# Editing a Nanobody Against Acyl-CoA-Binding Protein 2, One Candidate at a Time

The target is acyl-CoA-binding protein 2 from Saccharomyces, and the binder is a nanobody. Residues are numbered sequentially along each chain.

Target sequence: MVSQLFEEKAKAVNELPTKPSTDELLELYGLYKQATVGDNDKEKPGIFNMKDRYKWEAWEDLKGKSQEDAEKEYIAYVDNLIAKYSS

Starting binder sequence: EVQLVESGGGLVQPGGSLRLSCTTSTSLSSFGYMGWYRQAPGKQRELVASIASRRPPIYADSMKGRFTISRDNARNTVFLEMNNLTTEDTAVYYCNANRLTSSFGDEDYWGQGTQVTVSS

Computed backbone of the complex, before any changes:
């Protein structure tokens, strides 16, 4: 179960004045899924669905990381993005 | 607006090689991944190769060992090196790029395609 702070940070990303890069958004996607769900339990999408495959891989890379650690890393990552993009 | 321009297609003999280029109007870092697809007459469009900045390239099984995808960030260009071509490689080759929205939706971009013809 993620904290209120985690939820506040997720909202803050959507309010950034500059959209994060897709690489940054994929990192956030993976951490978000690891924190809220835990280890990736979905089958790897085939090459006919590259959109879902790269997202799946971003989550799969974090397999084994605890939900608590993923939450902490998510929050830290968002704080870095806020610092980078808020001016 | 995002534009993708392919070049390097043409006529080549079986066993020959070609290098396709796809130049983008924006930095390659703005995309999560880019790739090459192809469509032969009467066939469905299929993935040839895909590349992302933090992942190993992905190749369709029939292209492994013959084709190499690479990127040059300074030139905003993605390449497809095609070796040992056969007539079955004859197709229109399309460059594709994708980036995410902040809500993890997808924005797809496609070039107009470049013809590759492998013929004696």
């Amino acid at each position: 179960m993620v904290s209120q702070l985690f939820e506040e940070k997720a909202k803050a990303v959507n309010e950034l004045p500059t959209k994060p890069s897709t690489d940054e958004l994929l990192e956030l996607y993976g951490l978000y899924k690891q924190a809220t769900v835990g280890d990736n339990d979905k089958e790897k999408p085939g090459i006919f669905n590259m959109k879902d495959r790269y997202k799946w891989e971003a989550w799969e890379d974090l397999k084994g990381k605890s939900q608590e650690d993923a939450e902490k890393e998510y929050i830290a990552y968002v704080d870095n993005l806020i610092a980078k993009y808020s001016s | 607006e995002v534009q993708l321009v392919e070049s390097g297609g043409g006529l080549v003999q079986p066993g020959g090689s070609l290098r396709l280029s796809c130049t983008t109007s924006t930095s390659l870092s703005s995309f999560g991944y880019m790739g090459w697809y192809r469509q032969a007459p009467g066939k469905q469009r299929e993935l040839v190769a895909s590349i992302a900045s933090r992942r190993p390239p992905i190749y369709a099984d029939s292209m492994k060992g013959r084709f190499t995808i690479s990127r040059d960030n300074a030139r905003n260009t993605v390449f497809l090196e095609m070796n040992n071509l056969t007539t079955e490689d004859t197709a229109v080759y399309y460059c594709n790029a994708n980036r995410l929205t902040s809500s993890f939706g997808d924005e797809d971009y496609w070039g107009q395609g470049t013809q590759v013809t492998v013929s004696s």

Every structure and every binding outcome below is computed, not measured in the laboratory.

## p.Gly32Leu/p.Asp106Asn

Due to p.Gly32Leu/p.Asp106Asn, the predicted interaction is reinforced, and this candidate becomes the template. In CDR1, binder Gly32 has only marginal contact with target Thr22 and Asp23. Leu32 instead packs against target Thr22, Leu26 and Tyr54, plausibly because it offers a greasy side chain where glycine has none. In CDR3, Asp106 has a salt bridge with target Lys55; Asn106 replaces it with a hydrogen bond and still packs on target Lys51. The edits arrive together, so neither can claim the gain.

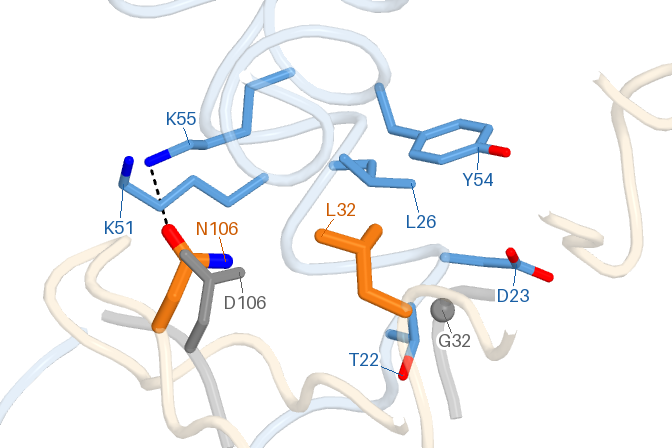
Close-up of p.Gly32Leu/p.Asp106Asn, with old side chains in gray, new ones in orange and target residues, including Thr22, Leu26, Lys51, Tyr54 and Lys55, in blue. Dashes in these pictures mark polar contacts in a single prediction; the text follows the consensus of the predictions, so the two can differ.

## p.Leu32Lys

Once the p.Leu32Lys variant is considered, binding of the binder to the target is expected to decrease greatly relative to the running best. The template keeps Leu32. Lys32 still packs on target Thr22 and Tyr54, and its side chain gains a hydrogen bond to the backbone of target Lys51, but contact with target Leu26 disappears. A likely reason is that a charged side chain is a poor substitute for a hydrophobic one beside that leucine.

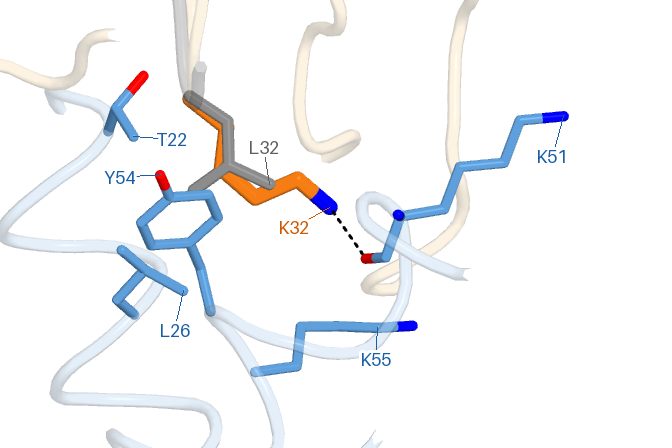
Close-up of p.Leu32Lys near target Thr22, Leu26, Lys51 and Tyr54.

## p.Ile58Glu/p.Asn106Asp

Predicted binding verdict, p.Ile58Glu/p.Asn106Asp in the binder: steady. The template is unchanged. In CDR2, Ile58 packs on target Arg53; Glu58 forms a salt bridge with that arginine and touches target Met50, but also sits near the like-charged target Glu57. In CDR3, Asn106 gives up its hydrogen bond to target Lys55, while Asp106 forms a salt bridge with target Lys51. Attraction gained may be offset by repulsion and lost contacts, though the pair cannot be separated.

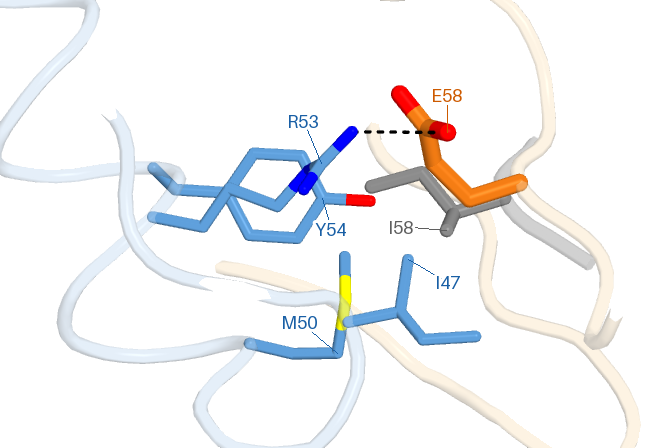
Close-up of p.Ile58Glu near target Ile47, Met50, Arg53 and Tyr54.

## p.Phe31Ile/p.Arg55His

Predicted binding of this binder to the target, given p.Phe31Ile/p.Arg55His, rises, and the template now carries both edits. In CDR1, Phe31 hardly meets target Thr22, whereas the backbone of Ile31 hydrogen-bonds to it. In CDR2, Arg55 packs on target Tyr54 and Glu57 and has salt bridges with target Glu57 and Asp61. His55 keeps the Tyr54 packing and a hydrogen bond to Glu57, but loses the reach to Asp61. The added backbone bonding around Thr22, which also involves binder Ser29, may compensate; the separate contributions remain unknown.

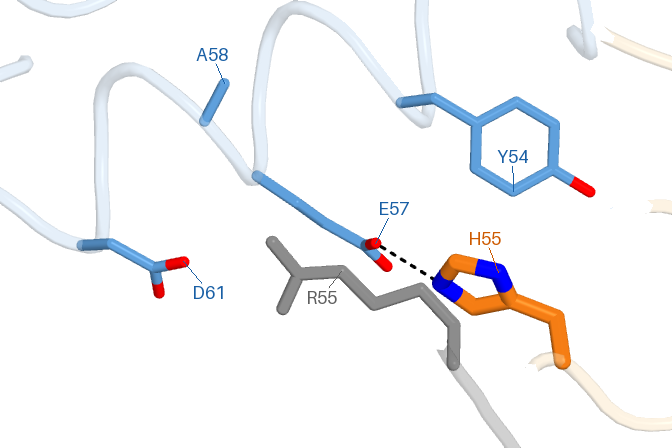
Close-up of p.Arg55His near target Tyr54, Glu57, Ala58 and Asp61.

## p.Phe104Arg/p.Asn106Lys

Carrying p.Phe104Arg/p.Asn106Lys, the binder forms a predicted interaction with the target that is far weaker than that of the running best. The template stays put. In CDR3, Phe104 packs on target Leu28, Tyr29 and Tyr32, and its backbone hydrogen-bonds to target Lys55; Asn106 packs on target Lys51. The model finds no dependable placement for the variant, so its new contacts cannot be read. One plausible problem is that both edits add positive charge close to target lysines.

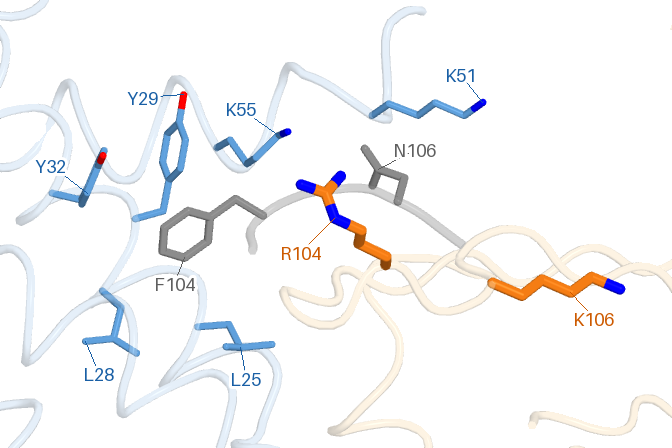
Close-up of p.Phe104Arg/p.Asn106Lys, laid onto the earlier design's pose, near target Leu28, Tyr29, Tyr32, Lys51 and Lys55.

## p.Asn106Val

Due to p.Asn106Val, the predicted interaction is severely undermined, and Asn106 remains in the template. This single CDR3 edit keeps the packing on target Lys51. What changes is the character of the side chain: asparagine is polar and valine is not, which may suit a lysine-lined spot less well. Elsewhere, the backbone hydrogen bond from binder Ile31 to target Thr22 is lost, as is packing between binder Leu32 and target Leu26.

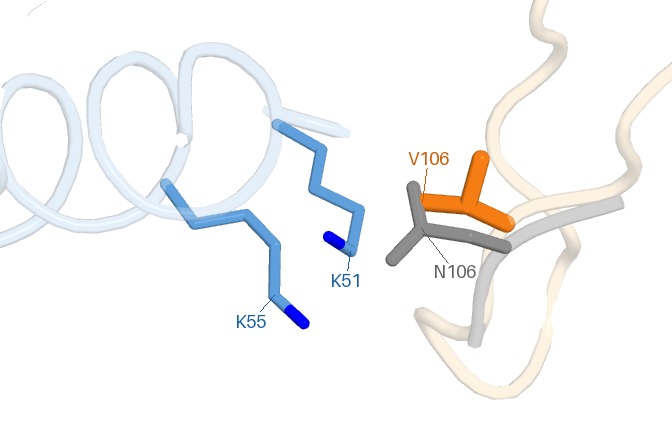
Close-up of p.Asn106Val near target Lys51 and Lys55.

## p.Ala52Ile/p.Asn98Glu

Once the p.Ala52Ile/p.Asn98Glu variant is considered, binding of the binder to the target is expected to decrease greatly relative to the running best. The template is retained. On paper the contacts look richer: in CDR2, Ile52 adds target Met50 to the Tyr54 packing of Ala52, and in CDR3, Glu98 gains a salt bridge with target Lys51, which Asn98 only grazes. Nearby, binder Leu47, Ser50 and Ile58 each lose some packing. These losses hardly account for so large a drop, and the cause stays open.

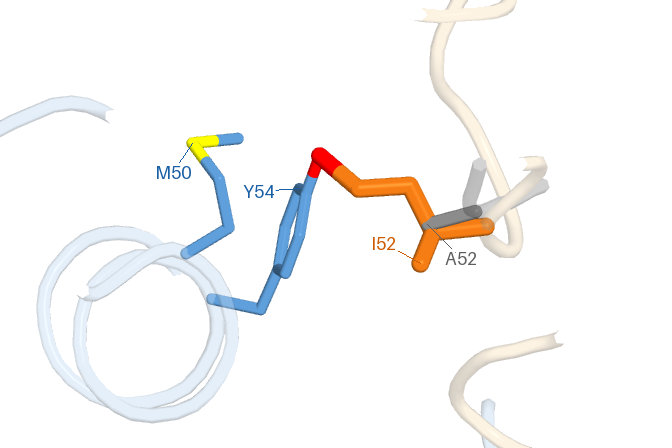
Close-up of p.Ala52Ile near target Met50 and Tyr54.

## p.Tyr59Leu/p.Phe104Trp

Predicted binding verdict, p.Tyr59Leu/p.Phe104Trp in the binder: much worsened. The template does not change. In CDR2, Tyr59 makes slight contact with target Phe48, and Leu59 makes none that lasts. In CDR3, Trp104 keeps the contacts of Phe104 and adds target Leu25, including a side-chain hydrogen bond to its backbone. Meanwhile, binder Asp108 loses its salt bridge with target Lys51. Tryptophan's extra bulk may disturb the surroundings, but the paired edits leave this uncertain.

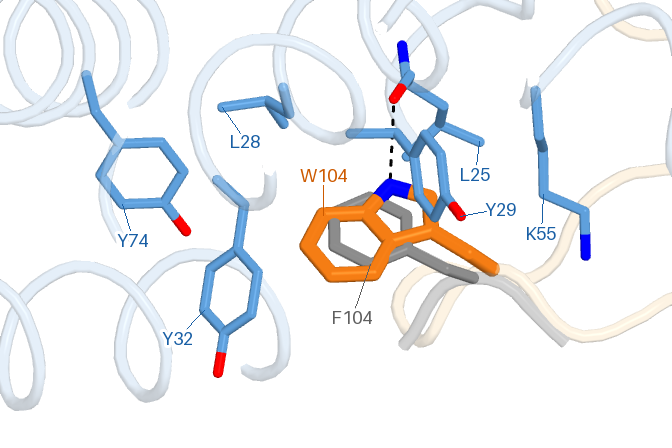
Close-up of p.Phe104Trp near target Leu25, Leu28, Tyr29, Tyr32 and Lys55.

## p.Leu32Val/p.Tyr33Lys

Predicted binding of this binder to the target, given p.Leu32Val/p.Tyr33Lys, drops steeply, so the template holds. Both edits lie in CDR1. Val32 retains only the target Tyr54 part of Leu32's packing, losing Thr22 and Leu26. Tyr33 packs on target Met50, Lys51 and Tyr54, while Lys33 has no lasting contact. A smaller side chain at one position and a charged, non-aromatic one at the next plausibly strip away packing together.

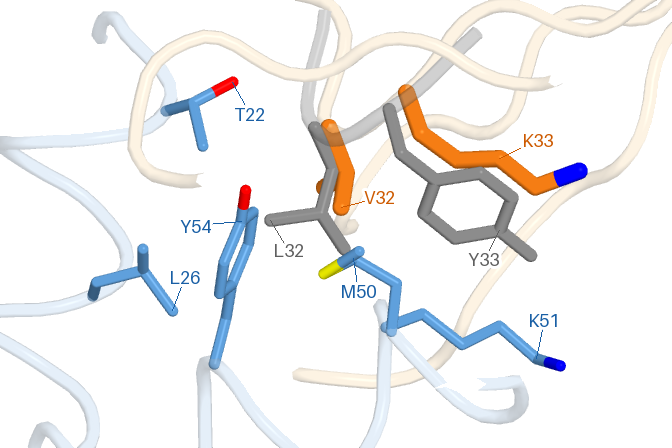
Close-up of p.Leu32Val/p.Tyr33Lys near target Thr22, Leu26, Met50, Lys51 and Tyr54.

## p.Arg99Glu

Carrying p.Arg99Glu, the binder forms a predicted interaction with the target that matches that of the running best. The template keeps Arg99. This CDR3 arginine lies near target Lys19, a residue of like charge. Glu99 reverses the charge, packs on Lys19 and forms a salt bridge with it. The attraction is sensible chemistry, yet it brings no predicted advantage, perhaps because this contact contributes little overall.

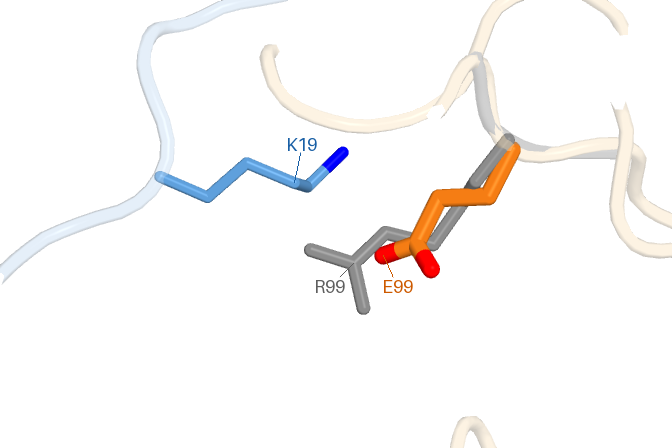
Close-up of p.Arg99Glu near target Lys19.

## p.Thr101Pro/p.Ser102Gly

Due to p.Thr101Pro/p.Ser102Gly, the predicted interaction is severely undermined, and neither edit enters the template. In CDR3, Thr101 lies at the edge of contact with target Leu25, and Ser102 packs on target Asn14. The variant's pose is too uncertain to show what replaces these contacts. Proline is rigid and glycine flexible, so the loop's shape may suffer, but that is only an inference.

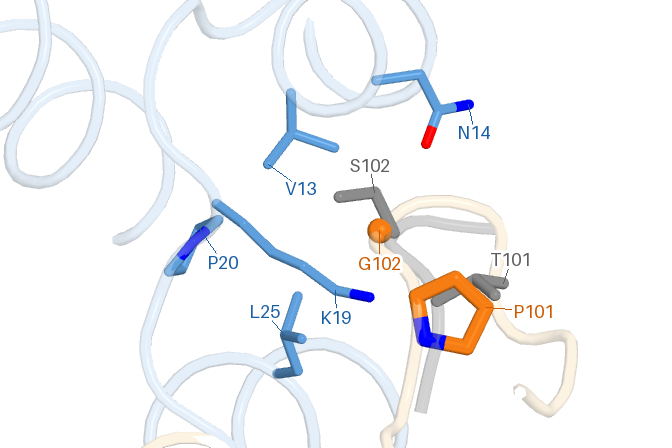
Close-up of p.Thr101Pro/p.Ser102Gly near target Val13, Asn14 and Leu25.

## p.Leu32Arg/p.Thr101Ser

Once the p.Leu32Arg/p.Thr101Ser variant is considered, binding of the binder to the target is expected to decrease greatly relative to the running best. Leu32 and Thr101 stay in the template. Leu32 packs on target Thr22, Leu26 and Tyr54; Thr101 has only a light touch on target Leu25. No reliable arrangement emerges for the variant. Placing a charged arginine where leucine meets a largely hydrophobic patch is a plausible fault, though Ser101 changes too.

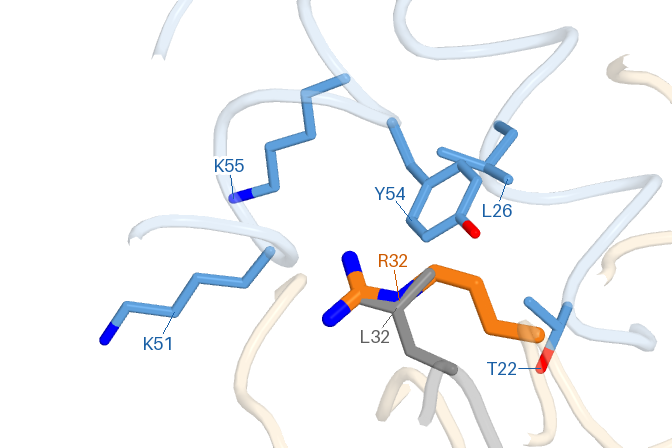
Close-up of p.Leu32Arg near target Thr22, Leu26, Lys51, Tyr54 and Lys55.

## p.Ser30Pro/p.Leu100Ile

Predicted binding verdict, p.Ser30Pro/p.Leu100Ile in the binder: much worsened. The template is kept as it was. In CDR1, the backbone of Ser30 hydrogen-bonds to target Thr22; Pro30 loses that bond but packs on target Ser21, Thr22 and Leu25. In CDR3, Ile100 keeps Leu100's packing on target Leu25 and Lys55 but drops Leu26. The lost hydrogen bond and reduced packing may both matter.

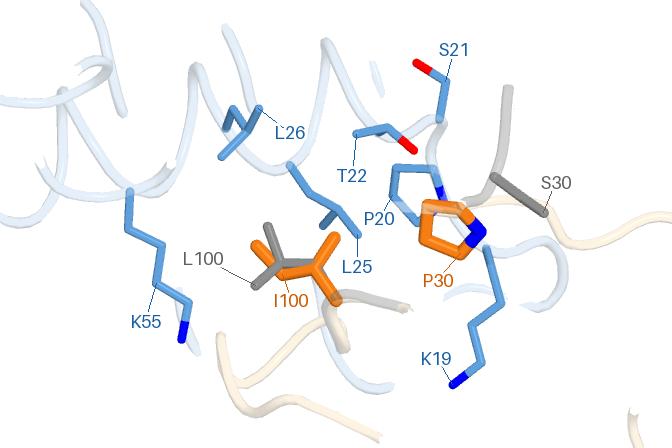
Close-up of p.Ser30Pro/p.Leu100Ile near target Ser21, Thr22, Leu25, Leu26 and Lys55.

## p.Tyr33Ile/p.Asp108Gln

Predicted binding of this binder to the target, given p.Tyr33Ile/p.Asp108Gln, drops steeply, and the template stands. In CDR1, Ile33 still packs on the same target residues as Tyr33: Met50, Lys51 and Tyr54. In CDR3, Asp108 has a salt bridge with target Lys51, whereas neutral Gln108 has no lasting contact. Loss of that charge pairing is a reasonable suspect, but loss of the tyrosine's aromatic ring cannot be excluded.

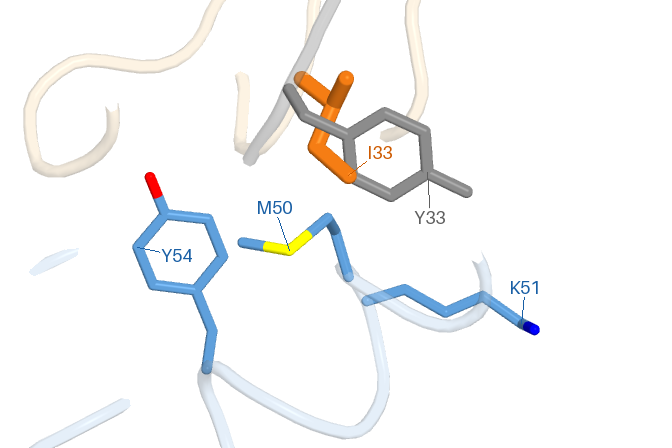
Close-up of p.Tyr33Ile near target Met50, Lys51 and Tyr54.

## p.Asn106Trp

Carrying p.Asn106Trp, the binder forms a predicted interaction with the target that is far weaker than that of the running best. The template retains Asn106. In CDR3, Trp106 packs on target Lys51, as asparagine does, and also on target Lys55, where it appears to supplant binder Leu100. More contact therefore does not mean a better prediction here; a large, mostly hydrophobic side chain may be a poor match for this lysine-rich spot.

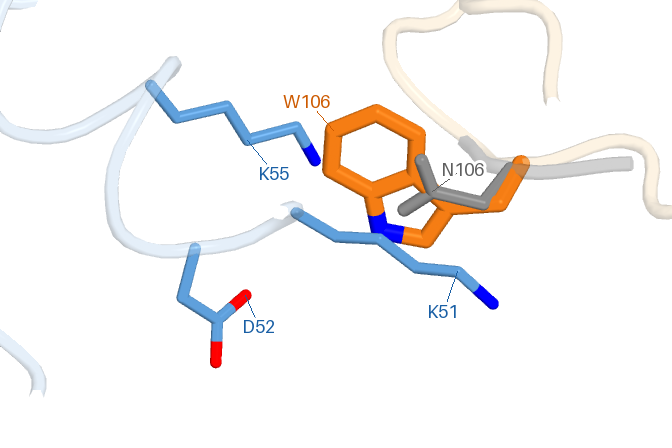
Close-up of p.Asn106Trp near target Lys51, Asp52 and Lys55.

## p.Asn98Asp/p.Leu100Phe

Due to p.Asn98Asp/p.Leu100Phe, the predicted interaction is severely undermined, so the template is left alone. Both edits are in CDR3. Asp98 meets target Lys51 as lightly as Asn98 does. Phe100 keeps Leu100's packing on target Leu25, Leu26 and Lys55 and adds Tyr29. Some CDR2 packing, from binder Ser50 and Ile58, is lost, but the contacts do not clearly explain the size of the fall.

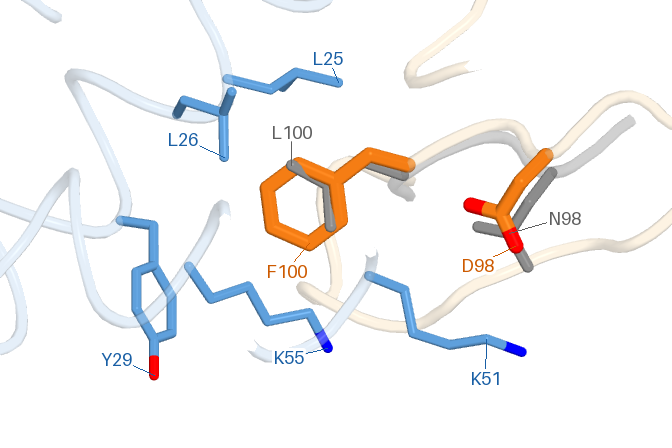
Close-up of p.Asn98Asp/p.Leu100Phe near target Leu25, Leu26, Tyr29, Lys51 and Lys55.

## p.Ser102Val

Once the p.Ser102Val variant is considered, binding of the binder to the target is expected to increase relative to the running best, and the template takes up the edit. In CDR3, Ser102 packs on target Asn14. Val102 keeps that contact and adds target Val13. The likely reason is simple: valine gives the target's valine a hydrophobic partner that small, polar serine does not.

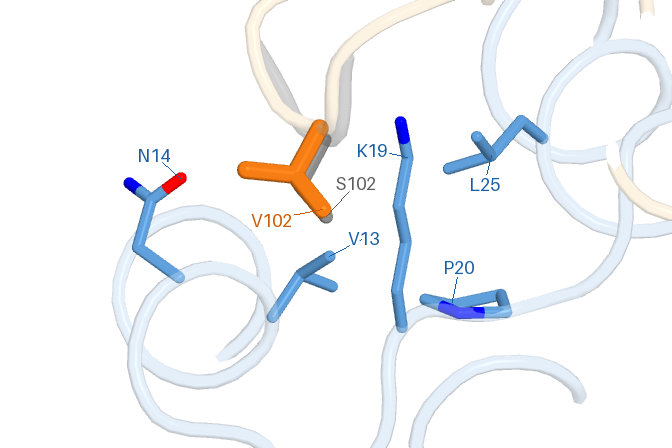
Close-up of p.Ser102Val near target Val13, Asn14 and Leu25.

## The Final Design

The last template is the best design overall, and its predicted binding is far better than the starting binder's. It carries p.Gly32Leu/p.Asp106Asn/p.Phe31Ile/p.Arg55His/p.Ser102Val.

Final binder sequence: EVQLVESGGGLVQPGGSLRLSCTTSTSLSSILYMGWYRQAPGKQRELVASIASRHPPIYADSMKGRFTISRDNARNTVFLEMNNLTTEDTAVYYCNANRLTVSFGNEDYWGQGTQVTVSS

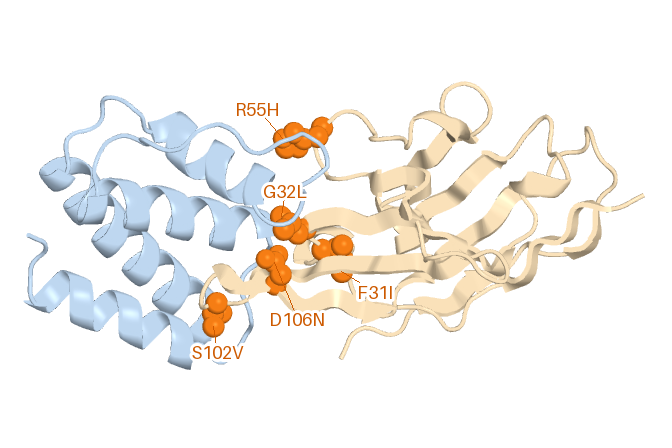
The whole final complex, with the target in pale blue, the binder in pale orange and the side chains that differ from the start as orange spheres.

## What This Target Wants From a Binder

The predictions favor a hydrophobic side chain at binder position 32, set against target Thr22, Leu26 and Tyr54. Leucine serves there; lysine alone fares far worse, and valine and arginine also do poorly, though each comes with another edit. At position 102, valine suits target Val13 and Asn14 better than serine does, a result isolated by a single edit.

Position 106, facing target Lys51 and Lys55, favors a modest polar side chain. Valine and tryptophan each fail there alone, while aspartate holds level when paired with an edit at position 58. At position 99, either charge is tolerated beside target Lys19.

Other preferences are less certain because the edits come in pairs. It seems prudent to keep Tyr33 against target Met50, Lys51 and Tyr54, Leu100 against target Leu25 and Leu26, Phe104 against target Leu28 and Tyr29, and acidic Asp108 opposite target Lys51. His55 and Ile31 are favored as a pair, not individually proven. Above all, avoid positive charge in the hydrophobic patch at position 32, and do not assume that added bulk, or even an added salt bridge, improves the predicted fit.